A binder for this site must solve a problem of mixed chemistry: on the target's exposed strands, greasy side chains lie among glutamates and lysines, so covering the nonpolar surface risks burying a charge without a partner. The target is a DRBM domain-containing protein from Jaapia argillacea MUCL 33604, possibly just one domain of it, and the binder is a nanobody. All structures and binding effects here are computer predictions, not measurements.

Target sequence: MSRAPTNRTLLNNLLQETGDSGKLSWEDEEFPPKHSPEWISKVLINGVEYGVGKGVNKNQARENAAGRAVEAIRKDRAEKAARG

Starting nanobody: QVQLQESGGGLVQAGGSLTLSCAVSGLTSFLIIRGWFRQAPGKEREFVAAIFVEVDFTYYTDSVKGRFTISRDNAKNTVFLQMNSLKPEDTAVYYCAAGSTIRRNGVIRAEDYDYWGQGTQVTVSS

Predicted structure:
């Protein structure tokens, strides 16, 4: 049985649809305490912030940020389609 | 034309509580962090607390941990600072700030915040 794609995979697919796949970048930061860190990641598309996420490690923070970005892109595209 | 407006300051006895509010207006989608700073007479502005408005992550200076709580109401684009167990040394003008950095050292540095309110006075009497 196939598993659902990751948010990062979904995000890459959305960017490919508009020719923007090469414009993705990340900022990641680890916050103390060292033995139980919180990670914050920001995902940018062409230098513009599209999502921020947190997690217990960088991968989880990026996955959550990507999910926020997917939601934002899908909402923006749906609103533009509704306007016509 | 991002604007920040603090409210809720005042005079309170030691041990008391106050809630500060910071309403943010203008185009703010790129401003991912809100911070509270304070400045007592004759001292430099110092970091108090910060929140990343898109996630439930908060960060506090050590002297306020357990007494102050930063929170947000994203529907109203407003952040709050709940101040409990107030002490005379908490007396200061409190400033709300907004920025876009996620860098750990930038969260605590006033110069890494792009927009500032005018400040609200908190006075804690002994």
């Amino acid at each position: 049985m196939s598993r659902a794609p990751t948010n990062r995979t979904l995000l890459n697919n959305l960017l490919q649809e508009t020719g923007d796949s090469g414009k993705l970048s990340w900022e990641d930061e680890e916050f103390p305490p060292k033995h139980s860190p919180e990670w914050i990641s920001k995902v940018l598309i062409n230098g513009v912030e599209y999502g921020v996420g947190k997690g217990v490690n960088k991968n989880q923070a990026r996955e959550n940020a990507a999910g926020r970005a997917v939601e934002a892109i899908r909402k923006d595209r749906a609103e533009k389609a509704a306007r016509g | 034309q991002v604007q920040l407006q603090e409210s809720g300051g005042g005079l309170v006895q030691a041990g008391g509580s106050l809630t500060l509010s910071c309403a943010v207006s203008g185009l703010t989608s790129f401003l991912i962090i809100r911070g509270w700073f304070r400045q007592a007479p004759g001292k430099e502005r110092e970091f108090v607390a910060a929140i990343f408005v898109e996630v439930d992550f908060t960060y506090y200076t050590d002297s306020v941990k357990g007494r102050f709580t930063i929170s947000r109401d994203n529907a109203k684009n407003t952040v709050f600072l709940q101040m409990n167990s107030l002490k005379p040394e908490d007396t200061a003008v409190y400033y709300c700030a907004a920025g876009s950095t996620i860098r750990r050292n930038g969260v605590i540095r006033a110069e890494d915040y792009d927009y500032w309110g005018q400040g609200t006075q908190v006075t804690v009497s002994s």

Residues are numbered sequentially along each chain, not by an antibody scheme. At the start, the nanobody's CDR1 rests Ile32 on target Lys42 and Val52. CDR2 covers the surface around target Phe31, Ile40 and Val52, while CDR3 reaches the acidic stretch from Glu27 to Glu30. Every mutation below is in the nanobody, and each mutant is built on and compared with the working design, the best so far.

Against the target, p.Phe52Leu + p.Phe57Ala is predicted to perform worse than the working design, here the starting nanobody. Both CDR2 rings lie against target Phe31 and Ile40, and Phe57 also reaches Glu38. With smaller side chains, the mutant has no reliable placement on the target. Lost nonpolar coverage is a plausible cause, though either mutation could be responsible.

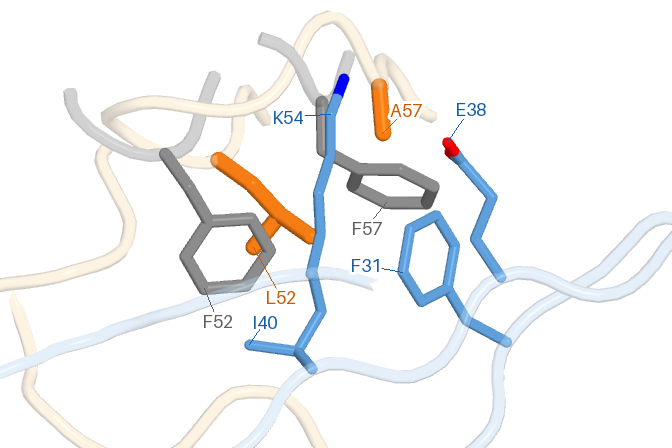
The p.Phe52Leu + p.Phe57Ala sites near target Phe31, Glu38, Ile40 and Lys54, with old side chains gray, new ones orange and target residues blue. The close-ups each come from a single predicted structure, whose polar contacts are dashed; the text follows the consensus of the predictions, so the two can differ.

The mutant p.Glu54Leu + p.Ser100Thr is classed as strongly affinity-enhancing in the prediction and becomes the working design. In CDR2, Glu54 lay against target Val52 and made a backbone hydrogen bond to Arg68. Leu54 instead meets Ile40 and makes a backbone hydrogen bond to target Lys54. In CDR3, Thr100 keeps serine's backbone hydrogen bond to target Lys42 and adds a hydrogen bond to Glu49.

The whole pose shifts too. Nanobody Phe30 gains contact with target Tyr50, Gly51 and Val52, while nanobody Val55 leaves the Val52 to Lys54 stretch for Phe31, Glu38 and Ile40. Removing a charge from a greasy surface and adding a polar contact could both help, and their shares cannot be separated.

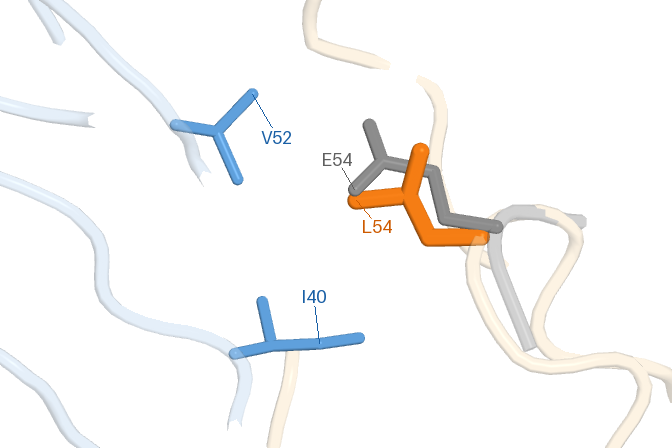
The p.Glu54Leu site with target Ile40 and Val52, the old binder laid onto the new pose.

With p.Leu54Lys + p.Ile102Glu, predicted binding deteriorates sharply. Leu54 covers target Ile40, and CDR3's Ile102 spans Glu27, Asp28, Glu29, Ile40 and Lys42. No dependable pose emerges, perhaps because both nonpolar contacts become charged and the new glutamate would face an already acidic strand.

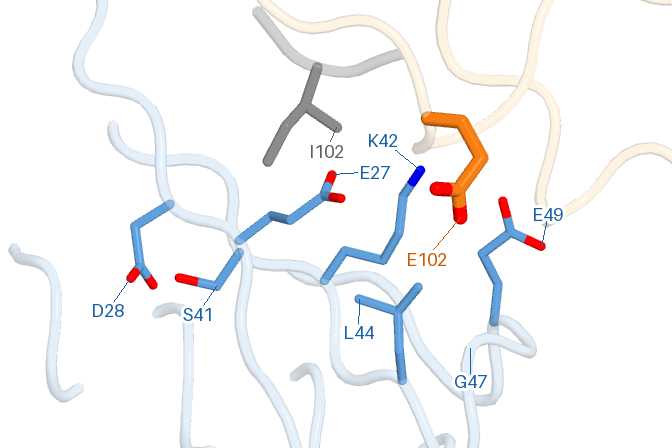
The p.Ile102Glu variant laid onto the earlier pose, near target Glu27, Asp28, Ser41 and Lys42.

The pair p.Phe30Ile + p.Arg104Asn is worth a look, because it greatly impairs modelled binding. Phe30, in CDR1, covers target Glu49 through Val52. Arg104, in CDR3, forms a salt bridge with Glu29, hydrogen bonds involving the backbone at Glu29 and Glu30, and contacts with Phe31 and Pro32. Asparagine has neither that reach nor that charge, which may explain why the mutant finds no settled position.

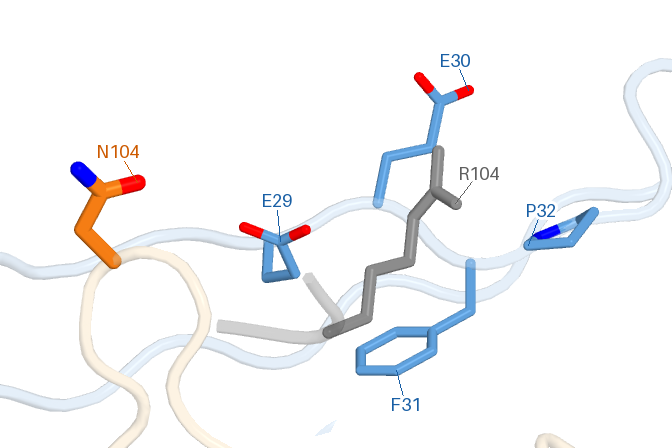
The p.Arg104Asn variant laid onto the earlier pose, beside target Glu29, Glu30, Phe31 and Pro32.

For p.Leu54Arg + p.Ile102Val, binding probably deteriorates a great deal, going by the prediction. Arginine brings charge to the contact with target Ile40, while valine shortens the side chain lying between Ile40 and the acidic strand. Either could underlie the lack of a credible pose.

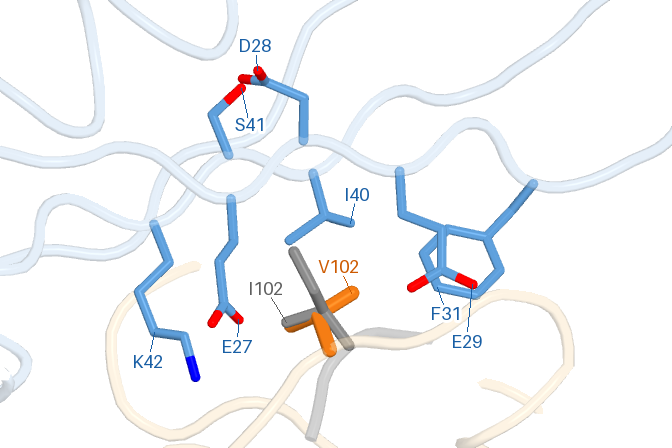
The p.Ile102Val site with target Glu27 to Glu29, Phe31 and Ile40 to Lys42.

The p.Phe30Val + p.Phe52Ile mutant is predicted to perform far worse than the working design and cannot be placed with confidence. The rings it removes cover target Glu49 through Val52 and Phe31, respectively. Both replacements remain nonpolar, but they are smaller and branch next to the backbone, so shape may matter as much as greasiness.

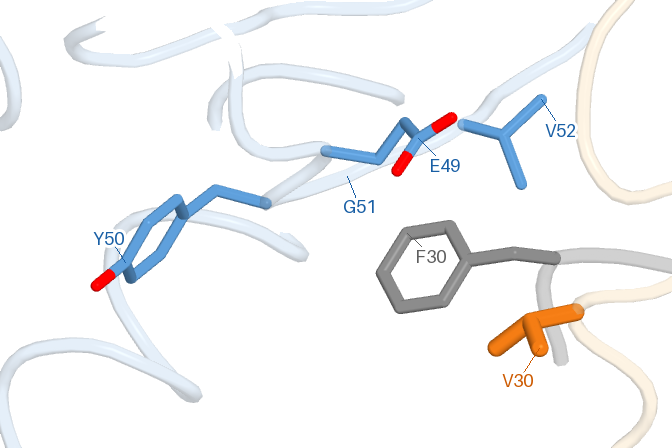
The p.Phe30Val variant laid onto the earlier pose, facing target Glu49, Tyr50, Gly51 and Val52.

The prediction classes p.Arg103Ala + p.Arg104Asn as strongly affinity-reducing. CDR3's Arg103 only grazes target Glu27 and Glu29, whereas Arg104 is closely engaged with Glu29. Stripping both positive charges from a loop facing acidic residues could account for the uncertain pose.

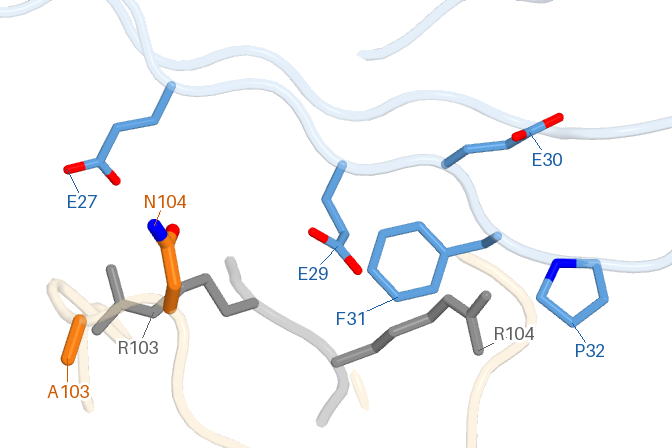
The p.Arg103Ala + p.Arg104Asn variant laid onto the earlier pose, near target Glu27 and Glu29 to Pro32.

Under p.Phe30Ala + p.Val55Arg, computed binding falls steeply and no clear pose remains. Alanine gives up most of the bulk that covers target Gly51 and Val52. Arginine might in principle pair with target Glu38, but it must also fit where compact Val55 nestles against Phe31 and Ile40.

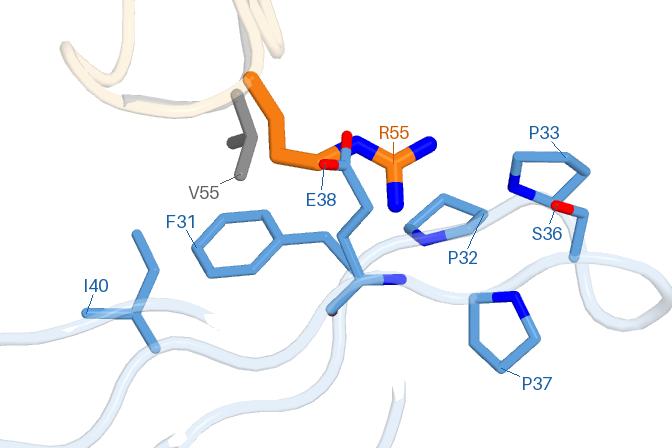
The p.Val55Arg variant laid onto the earlier pose, near target Phe31, Pro32, Glu38 and Ile40.

Also worth a look is p.Arg103Gly + p.Arg104Leu, which severely impairs predicted binding. Leucine could conceivably cover target Phe31 and Pro32, but it cannot replace arginine's salt bridge to Glu29, and glycine may loosen the loop. The mutant yields no trustworthy pose.

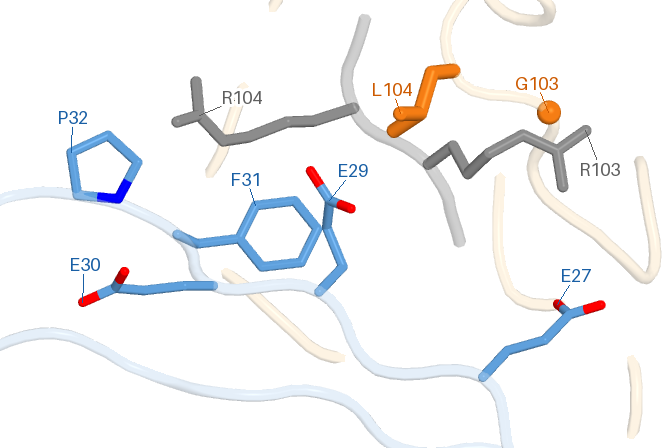
The p.Arg103Gly + p.Arg104Leu variant laid onto the earlier pose, near target Glu27 and Glu29 to Pro32.

For p.Leu54Ile + p.Val55Thr, binding is expected to deteriorate greatly. Both original residues touch target Ile40, and Val55 also meets Phe31 and Glu38. One mutation moves a branch and the other swaps a methyl for a hydroxyl. That such modest changes leave the pose undefined suggests a demanding fit, though the contacts do not show which matters.

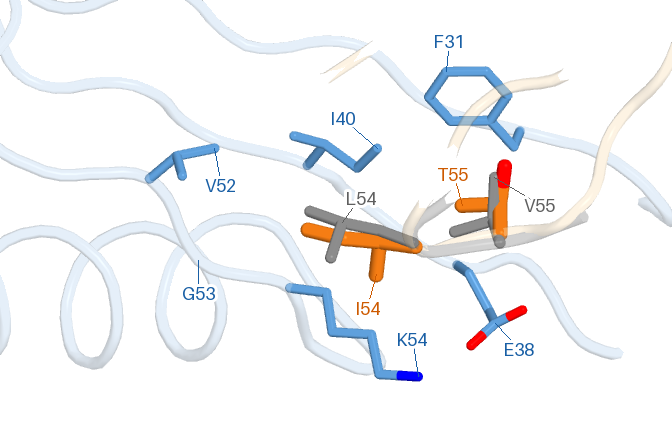
The p.Leu54Ile + p.Val55Thr variant laid onto the earlier pose, near target Phe31, Glu38, Ile40 and Val52 to Lys54.

Against the target, p.Phe30Tyr + p.Val55Ser performs far worse in the model than the working design. Each mutation brings a hydroxyl to a packing contact, one by target Gly51 and Val52, the other by Phe31 and Ile40. No convincing pose results, possibly because burying these groups costs them their water partners.

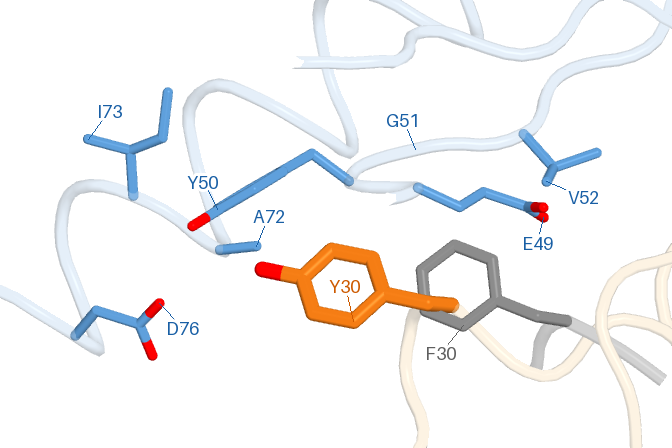
The p.Phe30Tyr site with target Glu49 to Val52, Ala72, Ile73 and Asp76.

The mutant p.Phe52Leu + p.Arg104Phe falls in the strongly affinity-reducing class by computation. Both original side chains contact target Phe31. A ring at position 104 might still do so, but offers no charge to Glu29 or side-chain hydrogen bond to Glu30. The complex cannot be modelled reliably.

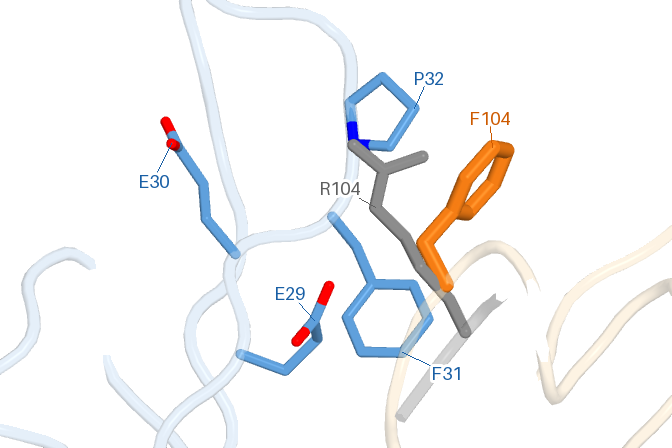
The p.Arg104Phe site beside target Glu29, Glu30, Phe31 and Pro32.

With p.Arg104Ser alone, predicted binding deteriorates sharply and the pose becomes uncertain. This isolates position 104: serine is too short to reproduce arginine's contacts from target Glu29 to Pro32, and it is uncharged. Losing that combination of length and charge could also explain the asparagine, leucine and phenylalanine mutants.

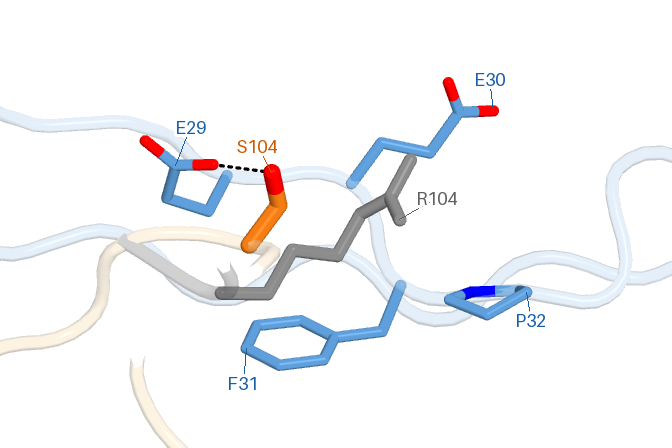
The p.Arg104Ser site beside target Glu29, Glu30, Phe31 and Pro32.

The single mutation p.Thr100Tyr merits a look, because it impairs predicted binding. The backbone hydrogen bond to target Lys42 survives, but the hydrogen bond to Glu49 disappears. Tyrosine carries its hydroxyl much farther out, so the position of that group seems to count for more than its presence.

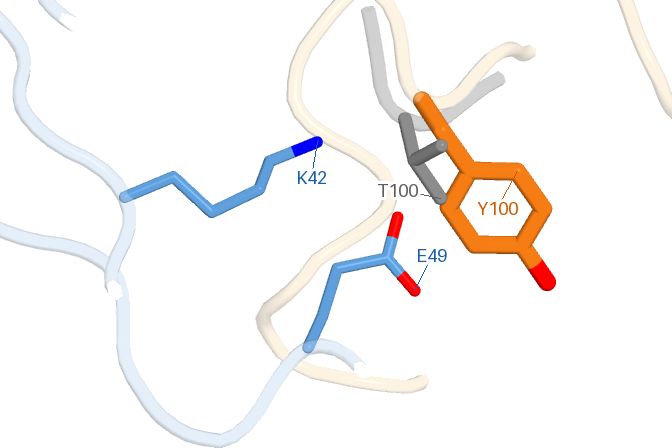
The p.Thr100Tyr site with target Lys42 and Glu49.

For p.Phe30Pro + p.Phe57Leu, the prediction is that binding deteriorates greatly, with no firm pose. Proline removes the ring covering target Glu49 through Val52 and may bend CDR1. Leucine replaces the ring on target Phe31 and Pro32, but its own effect cannot be told apart.

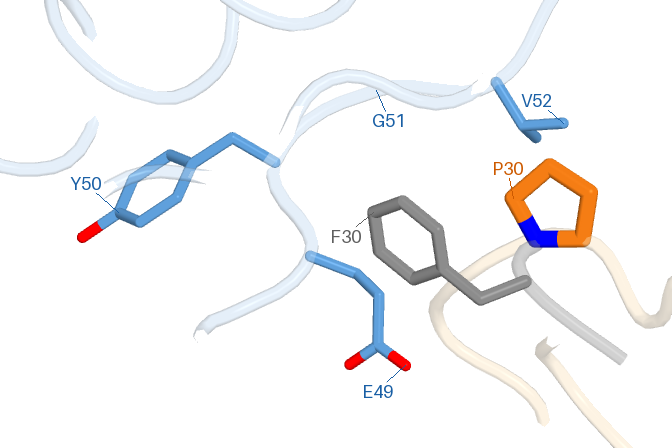
The p.Phe30Pro variant laid onto the earlier pose, facing target Glu49 to Val52.

The p.Phe30Leu mutant is predicted to perform better than the working design and takes its place. Leucine keeps the contacts with target Glu49, Gly51 and Val52 but gives up Tyr50, and nanobody Arg104 loses its backbone hydrogen bond to Glu29. These losses do not explain a gain, though leucine may simply fit more comfortably. A ring is evidently unnecessary here, and the earlier substitutions at position 30 all came with a second mutation, so none can be judged alone.

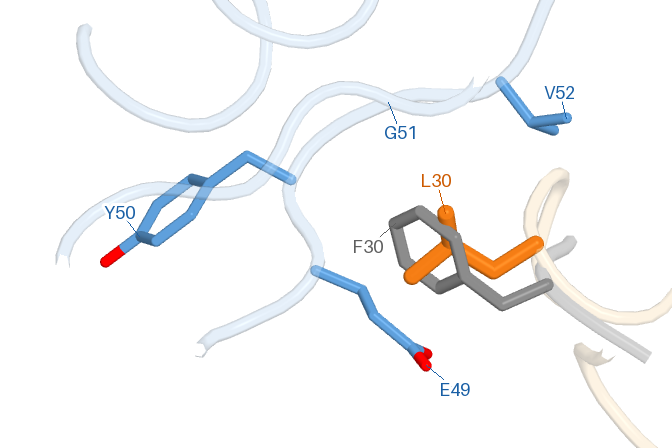
The p.Phe30Leu site facing target Glu49, Tyr50, Gly51 and Val52.

The computed class for p.Leu30Tyr + p.Ile102Tyr is strongly affinity-reducing. Leu30 lies against target Gly51 and Val52, and Ile102 between the Glu27 to Glu29 and Ile40 to Lys42 strands. Large polar rings may crowd either site, and the mutant has no dependable placement.

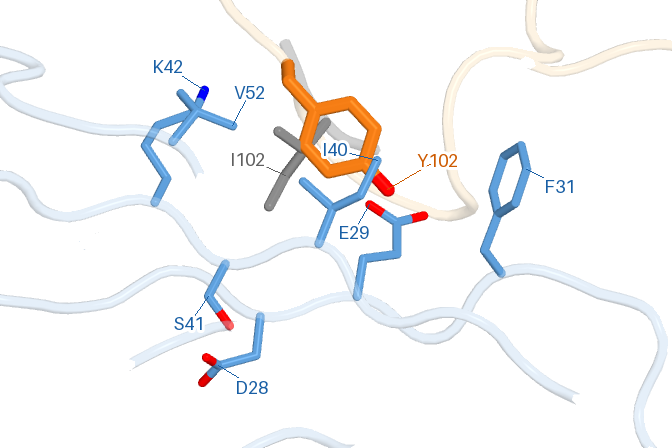
The p.Ile102Tyr site with target Asp28, Glu29, Phe31, Ile40 to Lys42 and Val52.

With p.Phe57Ser + p.Asp112Val, predicted binding improves, and both mutations are kept. Ser57 still touches target Phe31 but lets go of Pro32. Position 112, in CDR3, makes no lasting target contact before or after. Nearby, nanobody Arg103 gains a hydrogen bond to the backbone of target Asp28, and Arg104 recovers its backbone hydrogen bond to Glu29. CDR3 may be settling better, or one less negative charge may suit the acidic site, but neither mutation can be credited alone.

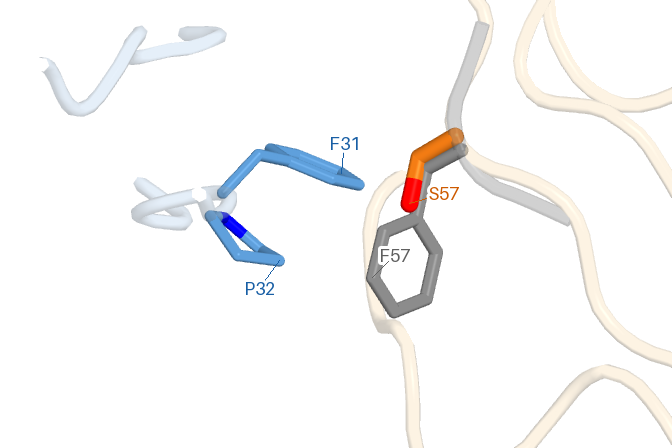
The p.Phe57Ser site with target Phe31 and Pro32.

The best design overall is therefore p.Phe30Leu + p.Glu54Leu + p.Phe57Ser + p.Ser100Thr + p.Asp112Val. It is predicted to bind far better than the starting nanobody, through a confidently modelled interface.

Final nanobody: QVQLQESGGGLVQAGGSLTLSCAVSGLTSLLIIRGWFRQAPGKEREFVAAIFVLVDSTYYTDSVKGRFTISRDNAKNTVFLQMNSLKPEDTAVYYCAAGTTIRRNGVIRAEVYDYWGQGTQVTVSS

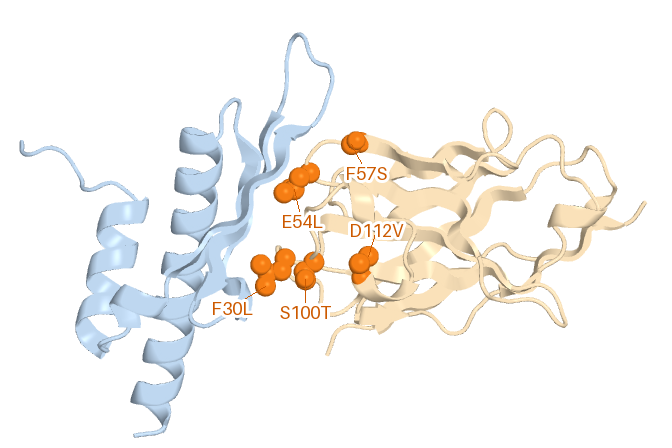
The whole final complex, with the target pale blue, the binder pale orange and side chains that differ from the start as orange spheres.

For this target, the predictions favor well-fitted nonpolar side chains over Phe31, Ile40 and Val52, with polar partners for the surrounding acids. On the nanobody, that means leucine at 30 and 54, with Ile32, Phe52, Val55 and Ile102 retained, although Ile32 is untested and the other three were changed only in pairs. The clearest requirement is arginine at 104, facing target Glu29 and Glu30, and Arg103 adds its own salt bridge to Glu29 in the final design. Position 100 favors threonine's short reach to target Glu49 over tyrosine, while position 57 can do without a ring, at least alongside Val112.

The predictions argue against removing Arg104 and, less conclusively, against charged side chains at 54, 55 or 102, hydroxyls at 30 or 55, and a smaller residue at 52. Even conservative swaps in the nonpolar patch call for caution, since shape appears to matter there as well as chemistry.